The binder covers a mostly helical face of its target, a DUF1844 domain-containing protein. Glycines, leucines and small polar residues line a helix through the middle of this surface, with a short loop at one end and charged side chains on the helices alongside.

Target sequence: MITSLGRFDNLGEASVGEIELERDFIRDSLEVLRGTGQISNDAFLDAGTIQGGLSLLLSLISQGISEEEAAIQLNSLKQRANSLEEKYPGLDEKIEKIRR

Starting binder, a minibinder of 89 residues: SKPFSAKMVLKFAEEILEAATATTDQNREDFLVQYAYSLVDLIDFYLSRKTGDKKALKKIKNYLRNIIKKAKNVEEAMKKIIKWIKKNL

This is the structural model for those sequences.
């Protein structure tokens, strides 16, 4: 999840479409990892808050929120992703293996 | 560009309800529970800009989180939370 959010600058350079694709990739990857027993149910539910937060960010952007407010929300998600990697070591690598 | 507003909070809540009505998949239900908790955090963020009353903010956050915890499903939780948003925000 750290790698996913690292694809987006705090300046909002990513298109809405790129954010949507990454959110959907995270959602689908977590479904695969849980379905194959590679992550716990707790990891699945906790990590789901990242794709939930990306959906929130997309909703705010679609409603015309300022880049400044969008950056606040994105930075909060980056901090959450760091905390998730500490709580569930190797989560980012498991997701990135699916991308490959 | 627009400032952050209660209309934006309500719109996100309505999007969660729409998704909850359309799904019977447990994995998606679990992700929608996390969307609902993200909404509660957004409400807390919105209200924290309007008041410094930390006791009131904590009571509201706990009340809304309990709606999610006690509801039969996300659809029922979101109907209650949207009603609360329309009345209080």
């Amino acid at each position: 999840m750290i790698t996913s959010l690292g694809r987006f600058d705090n300046l909002g350079e990513a298109s809405v479409g790129e954010i949507e694709l990454e959110r959907d990739f995270i959602r689908d990857s977590l479904e695969v990892l849980r379905g194959t027993g590679q992550i716990s149910n707790d990891a699945f539910l906790d990590a789901g808050t990242i794709q939930g937060g990306l959906s929130l960010l997309l909703s705010l952007i679609s409603q015309g929120i300022s880049e400044e407010e969008a950056a606040i929300q994105l930075n909060s998600l980056k901090q959450r992703a760091n905390s998730l990697e500490e709580k569930y070591p190797g989560l980012d690598e498991k997701i990135e293996k699916i991308r490959r | 560009s627009k400032p952050f507003s209660a209309k934006m909070v309500l719109k996100f809540a309505e999007e969660i309800l729409e998704a909850a009505t359309a799904t019977t998949d447990q994995n998606r239900e679990d992700f929608l529970v996390q969307y609902a908790y993200s909404l509660v955090d957004l409400i807390d963020f919105y209200l924290s800009r309007k008041t410094g009353d930390k006791k009131a903010l904590k009571k509201i956050k706990n009340y809304l989180r309990n709606i999610i915890k006690k509801a039969k499903n996300v659809e029922e939780a979101m109907k209650k939370i949207i009603k609360w948003i329309k009345k209080n925000l």

All structures and binding effects described here are computed, not measured. Each mutant carries a swap in the binder and is compared with the best design so far, from which it is made.

Q: Is the Phe45→Arg mutant a poorer binder than the starting design?

A: Yes, it is predicted to be far poorer. Phe45, in the binder's second helix, rests against target Ile72. Trading that hydrophobic ring for a charge probably spoils the fit, though the mutant cannot be placed reliably on the target, so its contacts are unknown. Phe45 stays.

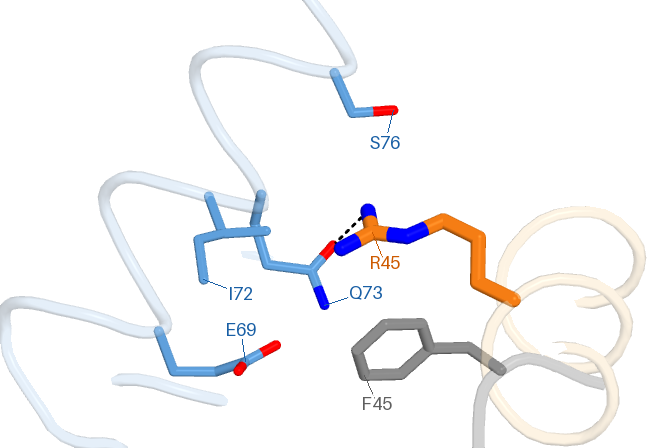
Phe45→Arg with target Glu69, Ile72 and Gln73, showing the old side chain in gray, the new one in orange and target residues in blue. These views use one predicted model apiece and draw its polar contacts as dashes; some don't hold up in repeat predictions, and the text doesn't count them.

Q: How does Gln34→Ala rate as a change to binding?

A: Beneficial, by prediction. In the second helix, Gln34 lies against target Gly48, whereas alanine meets both Gly48 and Thr49. Binder Asn27 also gains a hydrogen bond to target Arg34. Glycine leaves the target's backbone exposed, so a small side chain may let the helices settle together. This mutant becomes the best design so far.

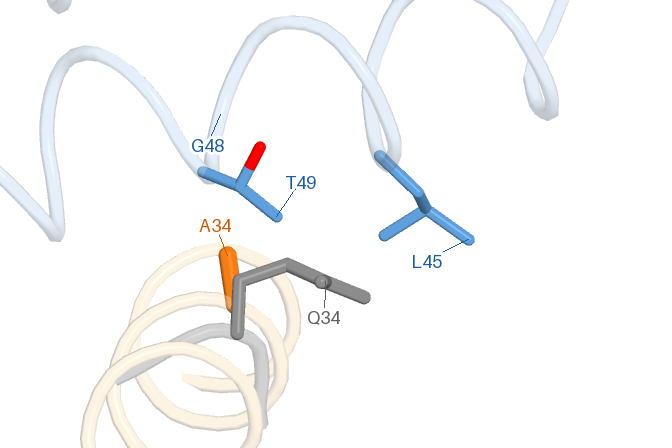
Gln34→Ala with target Leu45, Gly48 and Thr49.

Q: Will the target be bound less tightly after Glu15→Gln?

A: No, it is expected to be bound about as tightly. Both side chains hydrogen-bond from the binder's first helix to target Ser59, whose hydroxyl does not need a charged partner. Glu15 is retained.

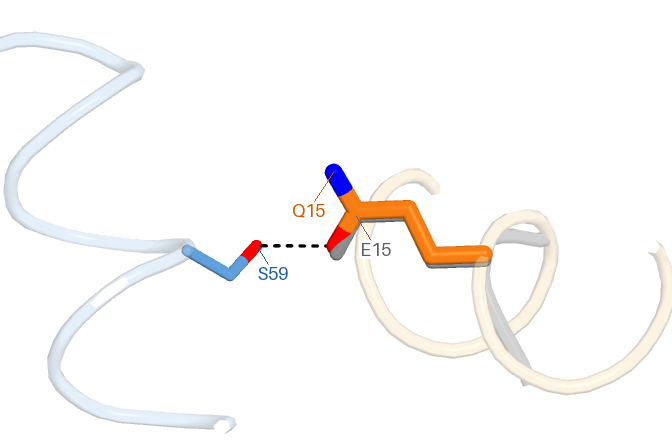
Glu15→Gln with target Ser59.

Q: Does Lys2→Leu leave binding unchanged?

A: No, predicted binding goes down. Either residue, in the binder's opening loop, forms backbone-to-backbone hydrogen bonds with target Gly64 and Ser66. Elsewhere, binder Arg28 comes close to the similarly charged target Arg27, but the contacts at the swap itself do not explain the loss. Lys2 stays.

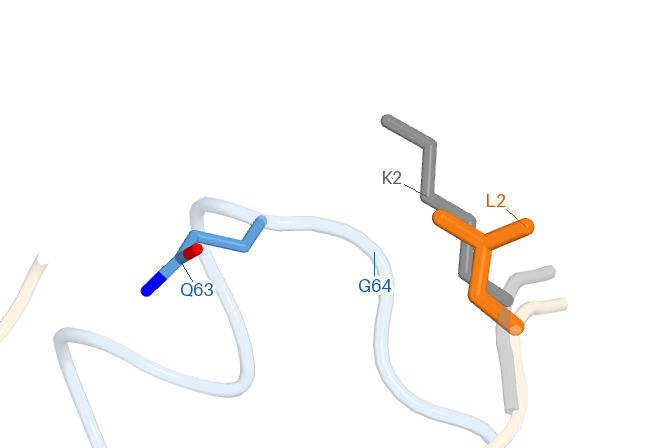
Lys2→Leu with target Gln63 and Gly64.

Q: Is the Ser1→Leu mutant a poorer binder than the best design so far?

A: Yes, a far poorer one in the model. Ser1, at the tip of the opening loop, sits against target Ser66, which leucine only grazes. A bulky hydrophobic group may fit badly here, although so small a contact change hardly accounts for so large a drop. The swap is set aside.

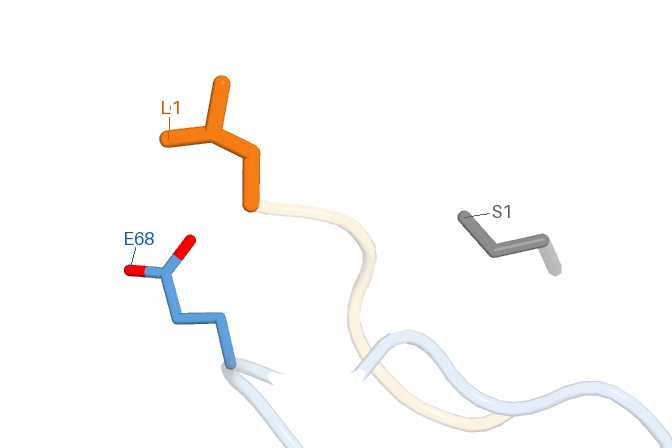
Ser1→Leu with target Glu68, the old binder overlaid on the new pose.

Q: How does Tyr35→Asp rate for binding?

A: Beneficial, the prediction suggests. Tyr35, in the second helix, covers target Gln51, Gly52 and Ser55 and hydrogen-bonds to Gln51 and Ser55. Aspartate keeps only the bond to Gln51. However, binder Phe12 now reaches target Ser55, and binder Phe31 gains a backbone hydrogen bond with target Gln51. Removing the ring may let these neighbours seat better, even though binder Arg28 approaches the positive charge of target Arg27. Asp35 is carried forward with Ala34.

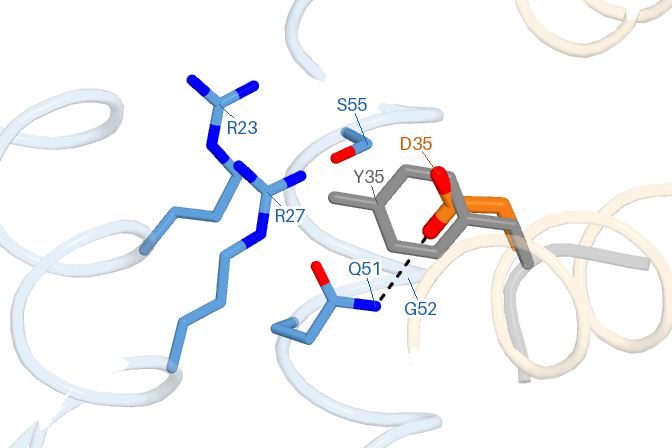
Tyr35→Asp with target Arg23, Arg27, Gln51, Gly52 and Ser55.

Q: Will the target be held less tightly after Ser38→Val?

A: No, more tightly, as computed. Ser38, in the second helix, touches target Gly52 and hydrogen-bonds to the backbone of target Gly53. Valine gives up that bond and nestles among target Thr49, Gly52 and Leu56. Its compact, nonpolar branch probably fills the shallow hollow over the glycine better. Val38 joins the best design so far.

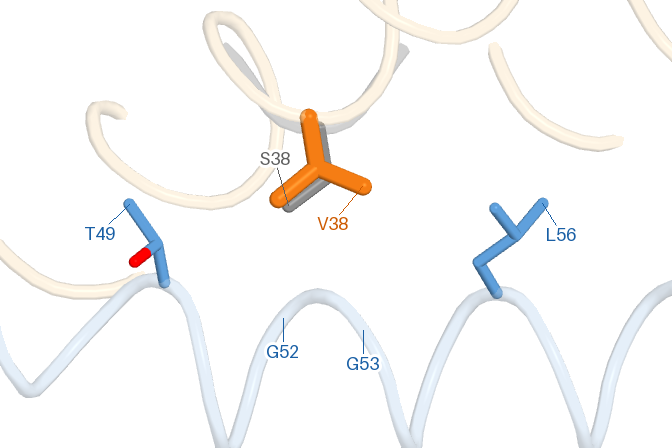
Ser38→Val with target Thr49, Gly52, Gly53 and Leu56.

Q: Does Lys7→Glu leave binding unchanged?

A: Yes, predicted binding is essentially unchanged. From the first helix, both side chains make only glancing contact with target Gln63, which is probably why reversing the charge matters little. Lys7 stays.

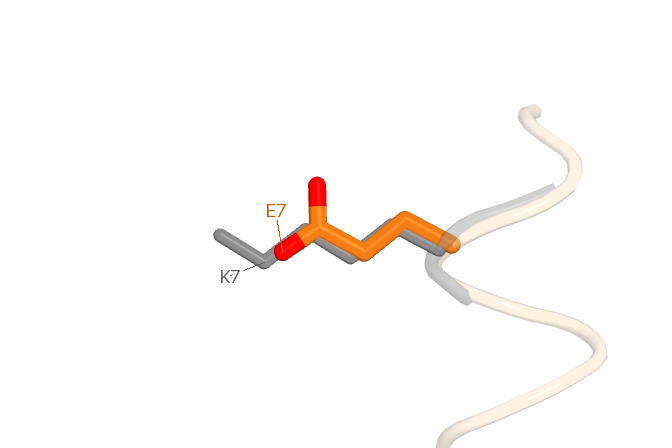
Lys7→Glu, with no target residue near enough to be drawn.

Q: Is the Phe45→Tyr mutant a poorer binder than the best design so far?

A: No, it is modelled as about equivalent. Tyrosine keeps the ring against target Ile72 and adds a hydrogen bond to target Glu69, without evident benefit. Set beside the arginine result, this suggests that the ring's packing is what counts. Phe45 is retained.

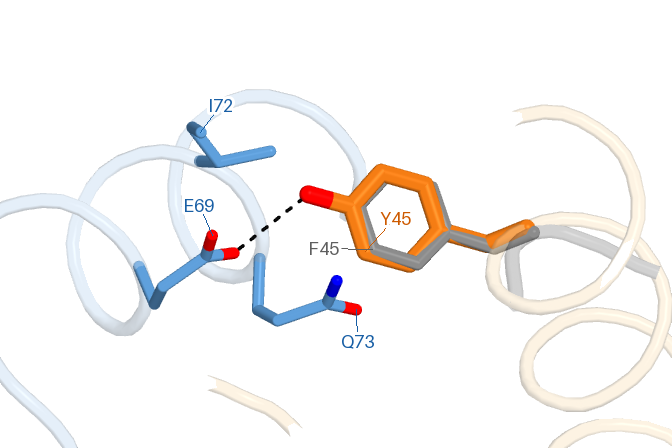
Phe45→Tyr with target Glu69, Ile72 and Gln73.

Q: How does Lys7→Thr rate as a change to binding?

A: Neutral, by prediction. Threonine, like lysine, scarcely reaches target Gln63. Positive, negative and uncharged side chains fare alike here, as expected at the fringe of an interface. The swap is not kept.

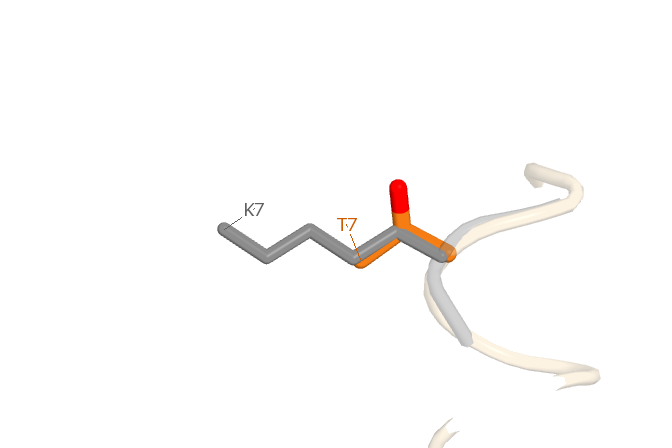
Lys7→Thr, with no target residue within drawing distance.

Q: Will the target be bound less tightly after Arg49→Lys?

A: No, about equally tightly in the model. Arg49, in the second helix, forms a salt bridge with target Glu69, and lysine preserves it. Either positive group seems to serve, and Arg49 stays.

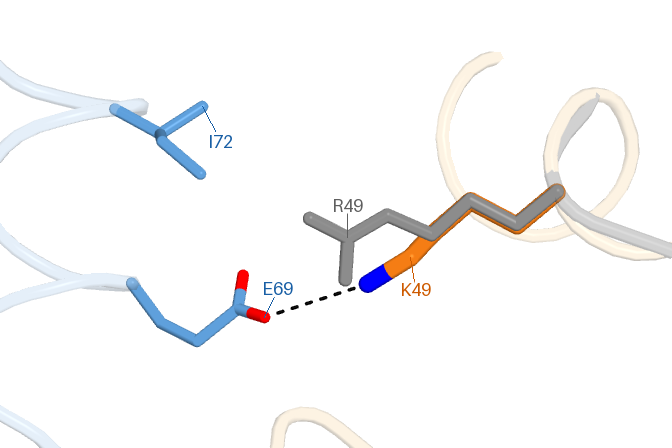
Arg49→Lys with target Glu69 and Ile72.

Q: Does Val38→Glu leave binding unchanged?

A: No, computed binding goes down. Glutamate lies over target Gly52 and Gly53 and forms a salt bridge with target Arg80, but loses valine's contacts with target Thr49 and Leu56. The bridge probably cannot repay the lost packing and the cost of drawing a charge out of water. Val38 remains.

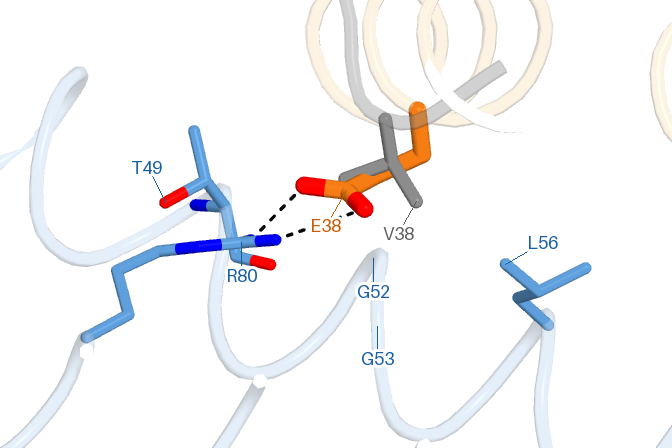
Val38→Glu with target Thr49, Gly52, Gly53, Leu56 and Arg80.

Q: Is the Lys11→Thr mutant a poorer binder than the best design so far?

A: No, it is predicted to be comparable. Both residues lean on target Gln63 from the first helix. Threonine adds a hydrogen bond to it, while binder Phe12 loses contact with target Ser59. These changes may cancel, or each may be minor. Lys11 stays.

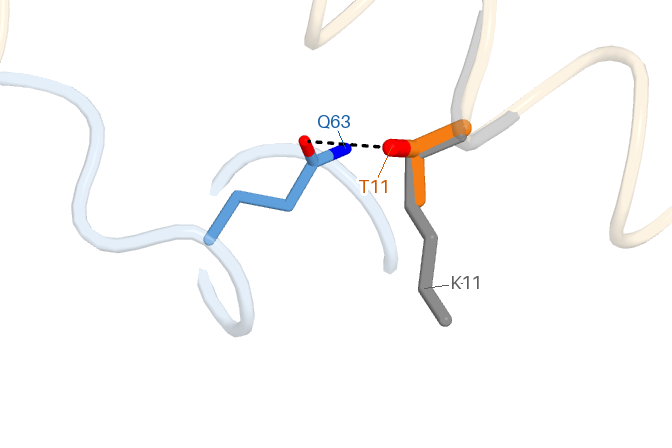
Lys11→Thr with target Gln63.

Q: How does Phe31→Asp rate for binding?

A: Neutral, as modelled. Phe31, in the second helix, spreads across target Arg27, Leu30, Glu31, Phe44, Gly48 and Gln51. Aspartate keeps the Arg27 contact and the backbone hydrogen bond with Gln51, but sits near the negative charge of target Glu31.

Elsewhere, binder Asp30 trades packing against target Leu45 for target Arg34, binder Val38 picks up target Gly53, and binder Phe12 lets go of target Ser59. The contacts do not readily explain why losing the ring costs so little. Phe31 is retained.

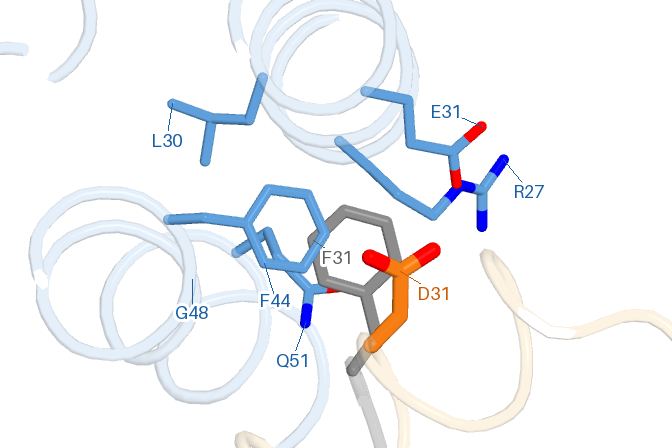
Phe31→Asp with target Arg27, Leu30, Glu31, Phe44, Gly48 and Gln51.

Q: Will the target be held less tightly after Asn27→Arg?

A: No, it is expected to be held about as tightly. Asn27, early in the second helix, touches target Glu31 and hydrogen-bonds to target Arg34. Arginine keeps only the Glu31 contact, so that bond appears dispensable. Asn27 stays.

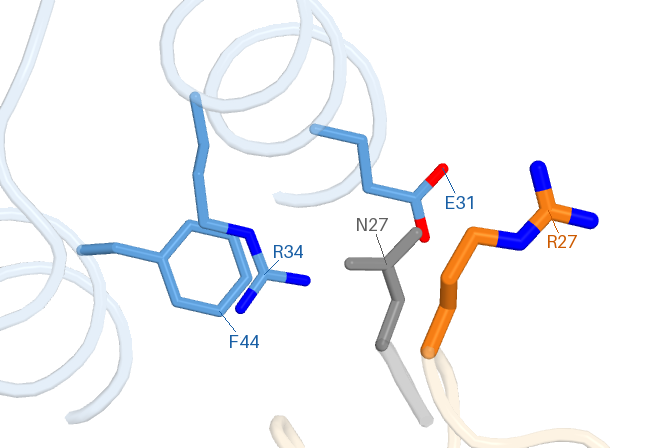
Asn27→Arg with target Glu31, Arg34 and Phe44.

Q: Does Glu15→Arg leave binding unchanged?

A: Yes, predicted binding is much the same. Arginine gives up the hydrogen bond to target Ser59, lying against that residue and bonding to target Ser62 instead. Serine hydroxyls can both donate and accept hydrogen bonds, which may explain why either charge is tolerated. The swap is not carried forward.

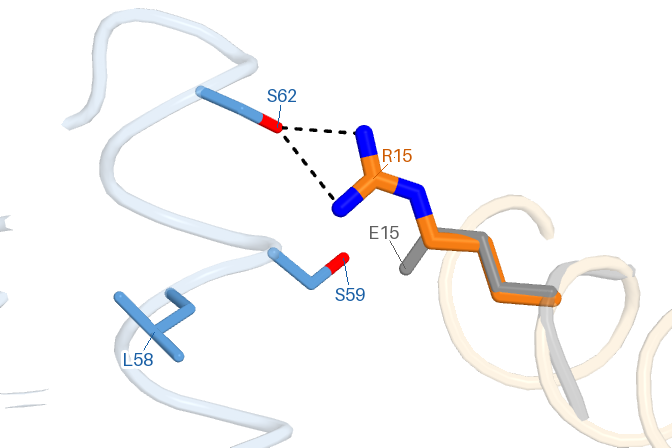
Glu15→Arg with target Leu58, Ser59 and Ser62.

Q: Is the Glu15→Asp mutant a poorer binder than the best design so far?

A: No, it is computed to be roughly equivalent. The shorter acid loses the hydrogen bond and merely brushes target Ser59, and binder Phe12 loses touch with the same serine. The bond apparently contributes little. Glu15 stays.

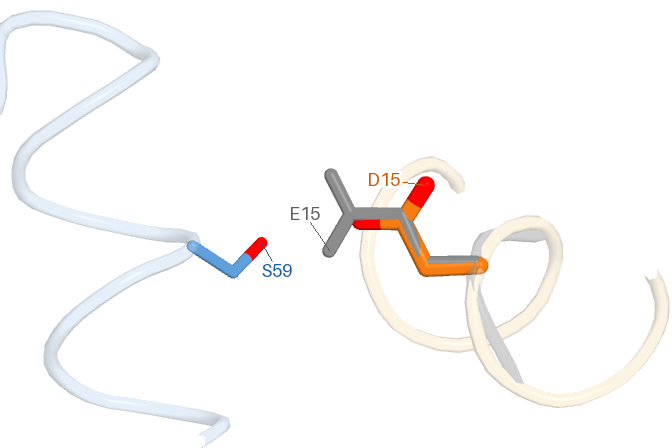
Glu15→Asp with target Ser59.

Q: How does Lys2→His rate as a change to binding?

A: Neutral, the prediction suggests. Histidine keeps the backbone hydrogen bonds with target Gly64 and Ser66 and also rests against Gly64. Since leucine keeps those bonds too yet fares worse, this position may prefer a polar side chain. Lys2 is retained.

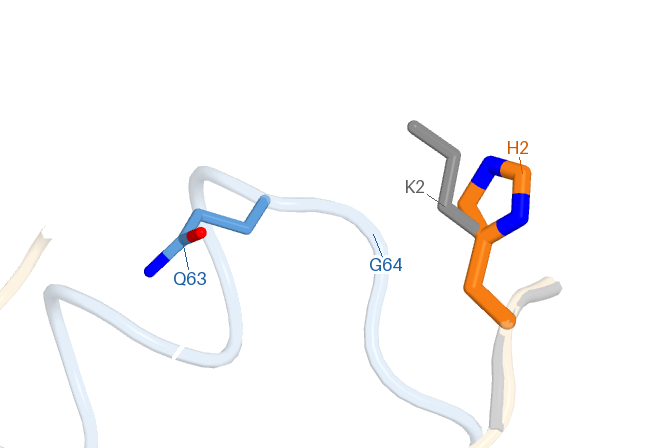
Lys2→His with target Gln63 and Gly64.

Q: Will the target be bound less tightly after Leu42→Ala?

A: No, about equally tightly, by prediction. Leu42, in the second helix, presses against target Leu56, which alanine hardly reaches. New contacts of binder Phe4 with target Gln73 and binder Val38 with target Gly53 may make up the difference. Leu42 stays.

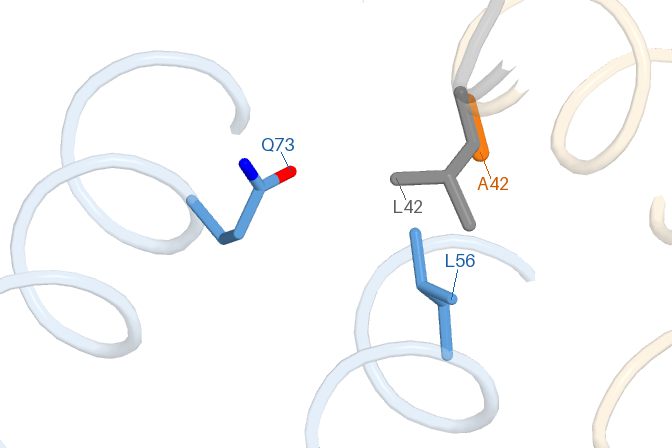
Leu42→Ala with target Leu56 and Gln73.

The best design overall is Gln34→Ala/Tyr35→Asp/Ser38→Val, which is predicted to bind far better than the starting design.

Final sequence: SKPFSAKMVLKFAEEILEAATATTDQNREDFLVADAYVLVDLIDFYLSRKTGDKKALKKIKNYLRNIIKKAKNVEEAMKKIIKWIKKNL

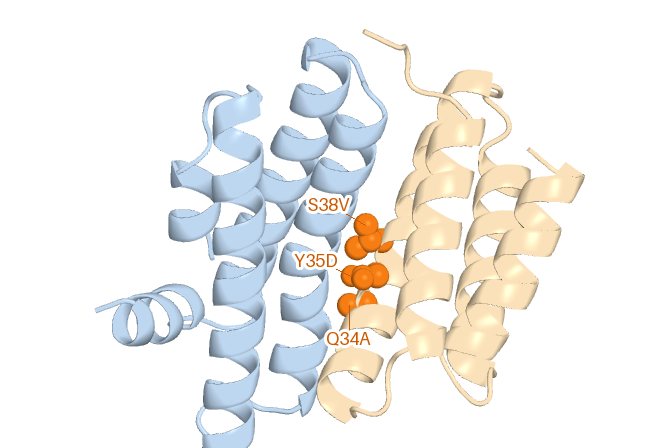
The final complex, with the target in pale blue, the binder in pale orange and the side chains that differ from the start as orange spheres.

The predictions favor compact side chains where the binder's second helix crosses the target's glycine-rich stretch. That means alanine at binder position 34 against target Gly48 and Thr49, aspartate in preference to tyrosine at 35 beside target Gln51, and nonpolar valine at 38 among target Thr49, Gly52 and Leu56. They also favor an aromatic ring at binder position 45 against target Ile72 and, where the two loops meet, a small serine at binder position 1 followed by a polar residue such as lysine or histidine.

Binder positions 7, 11, 15, 27, 31 and 42 tolerate the swaps tried, and 49 accepts either lysine or arginine opposite target Glu69. Binder Phe4 and Met8 cover target Leu60 and Ile65, while binder Asp30 and Asp41 pair with target Arg34 and Arg80 respectively, though no mutant tests their importance. The predictions argue against leucine at binder position 1 or 2, and against putting a charge in place of nonpolar packing at 38 or 45, even when, as with glutamate at 38, it brings a salt bridge.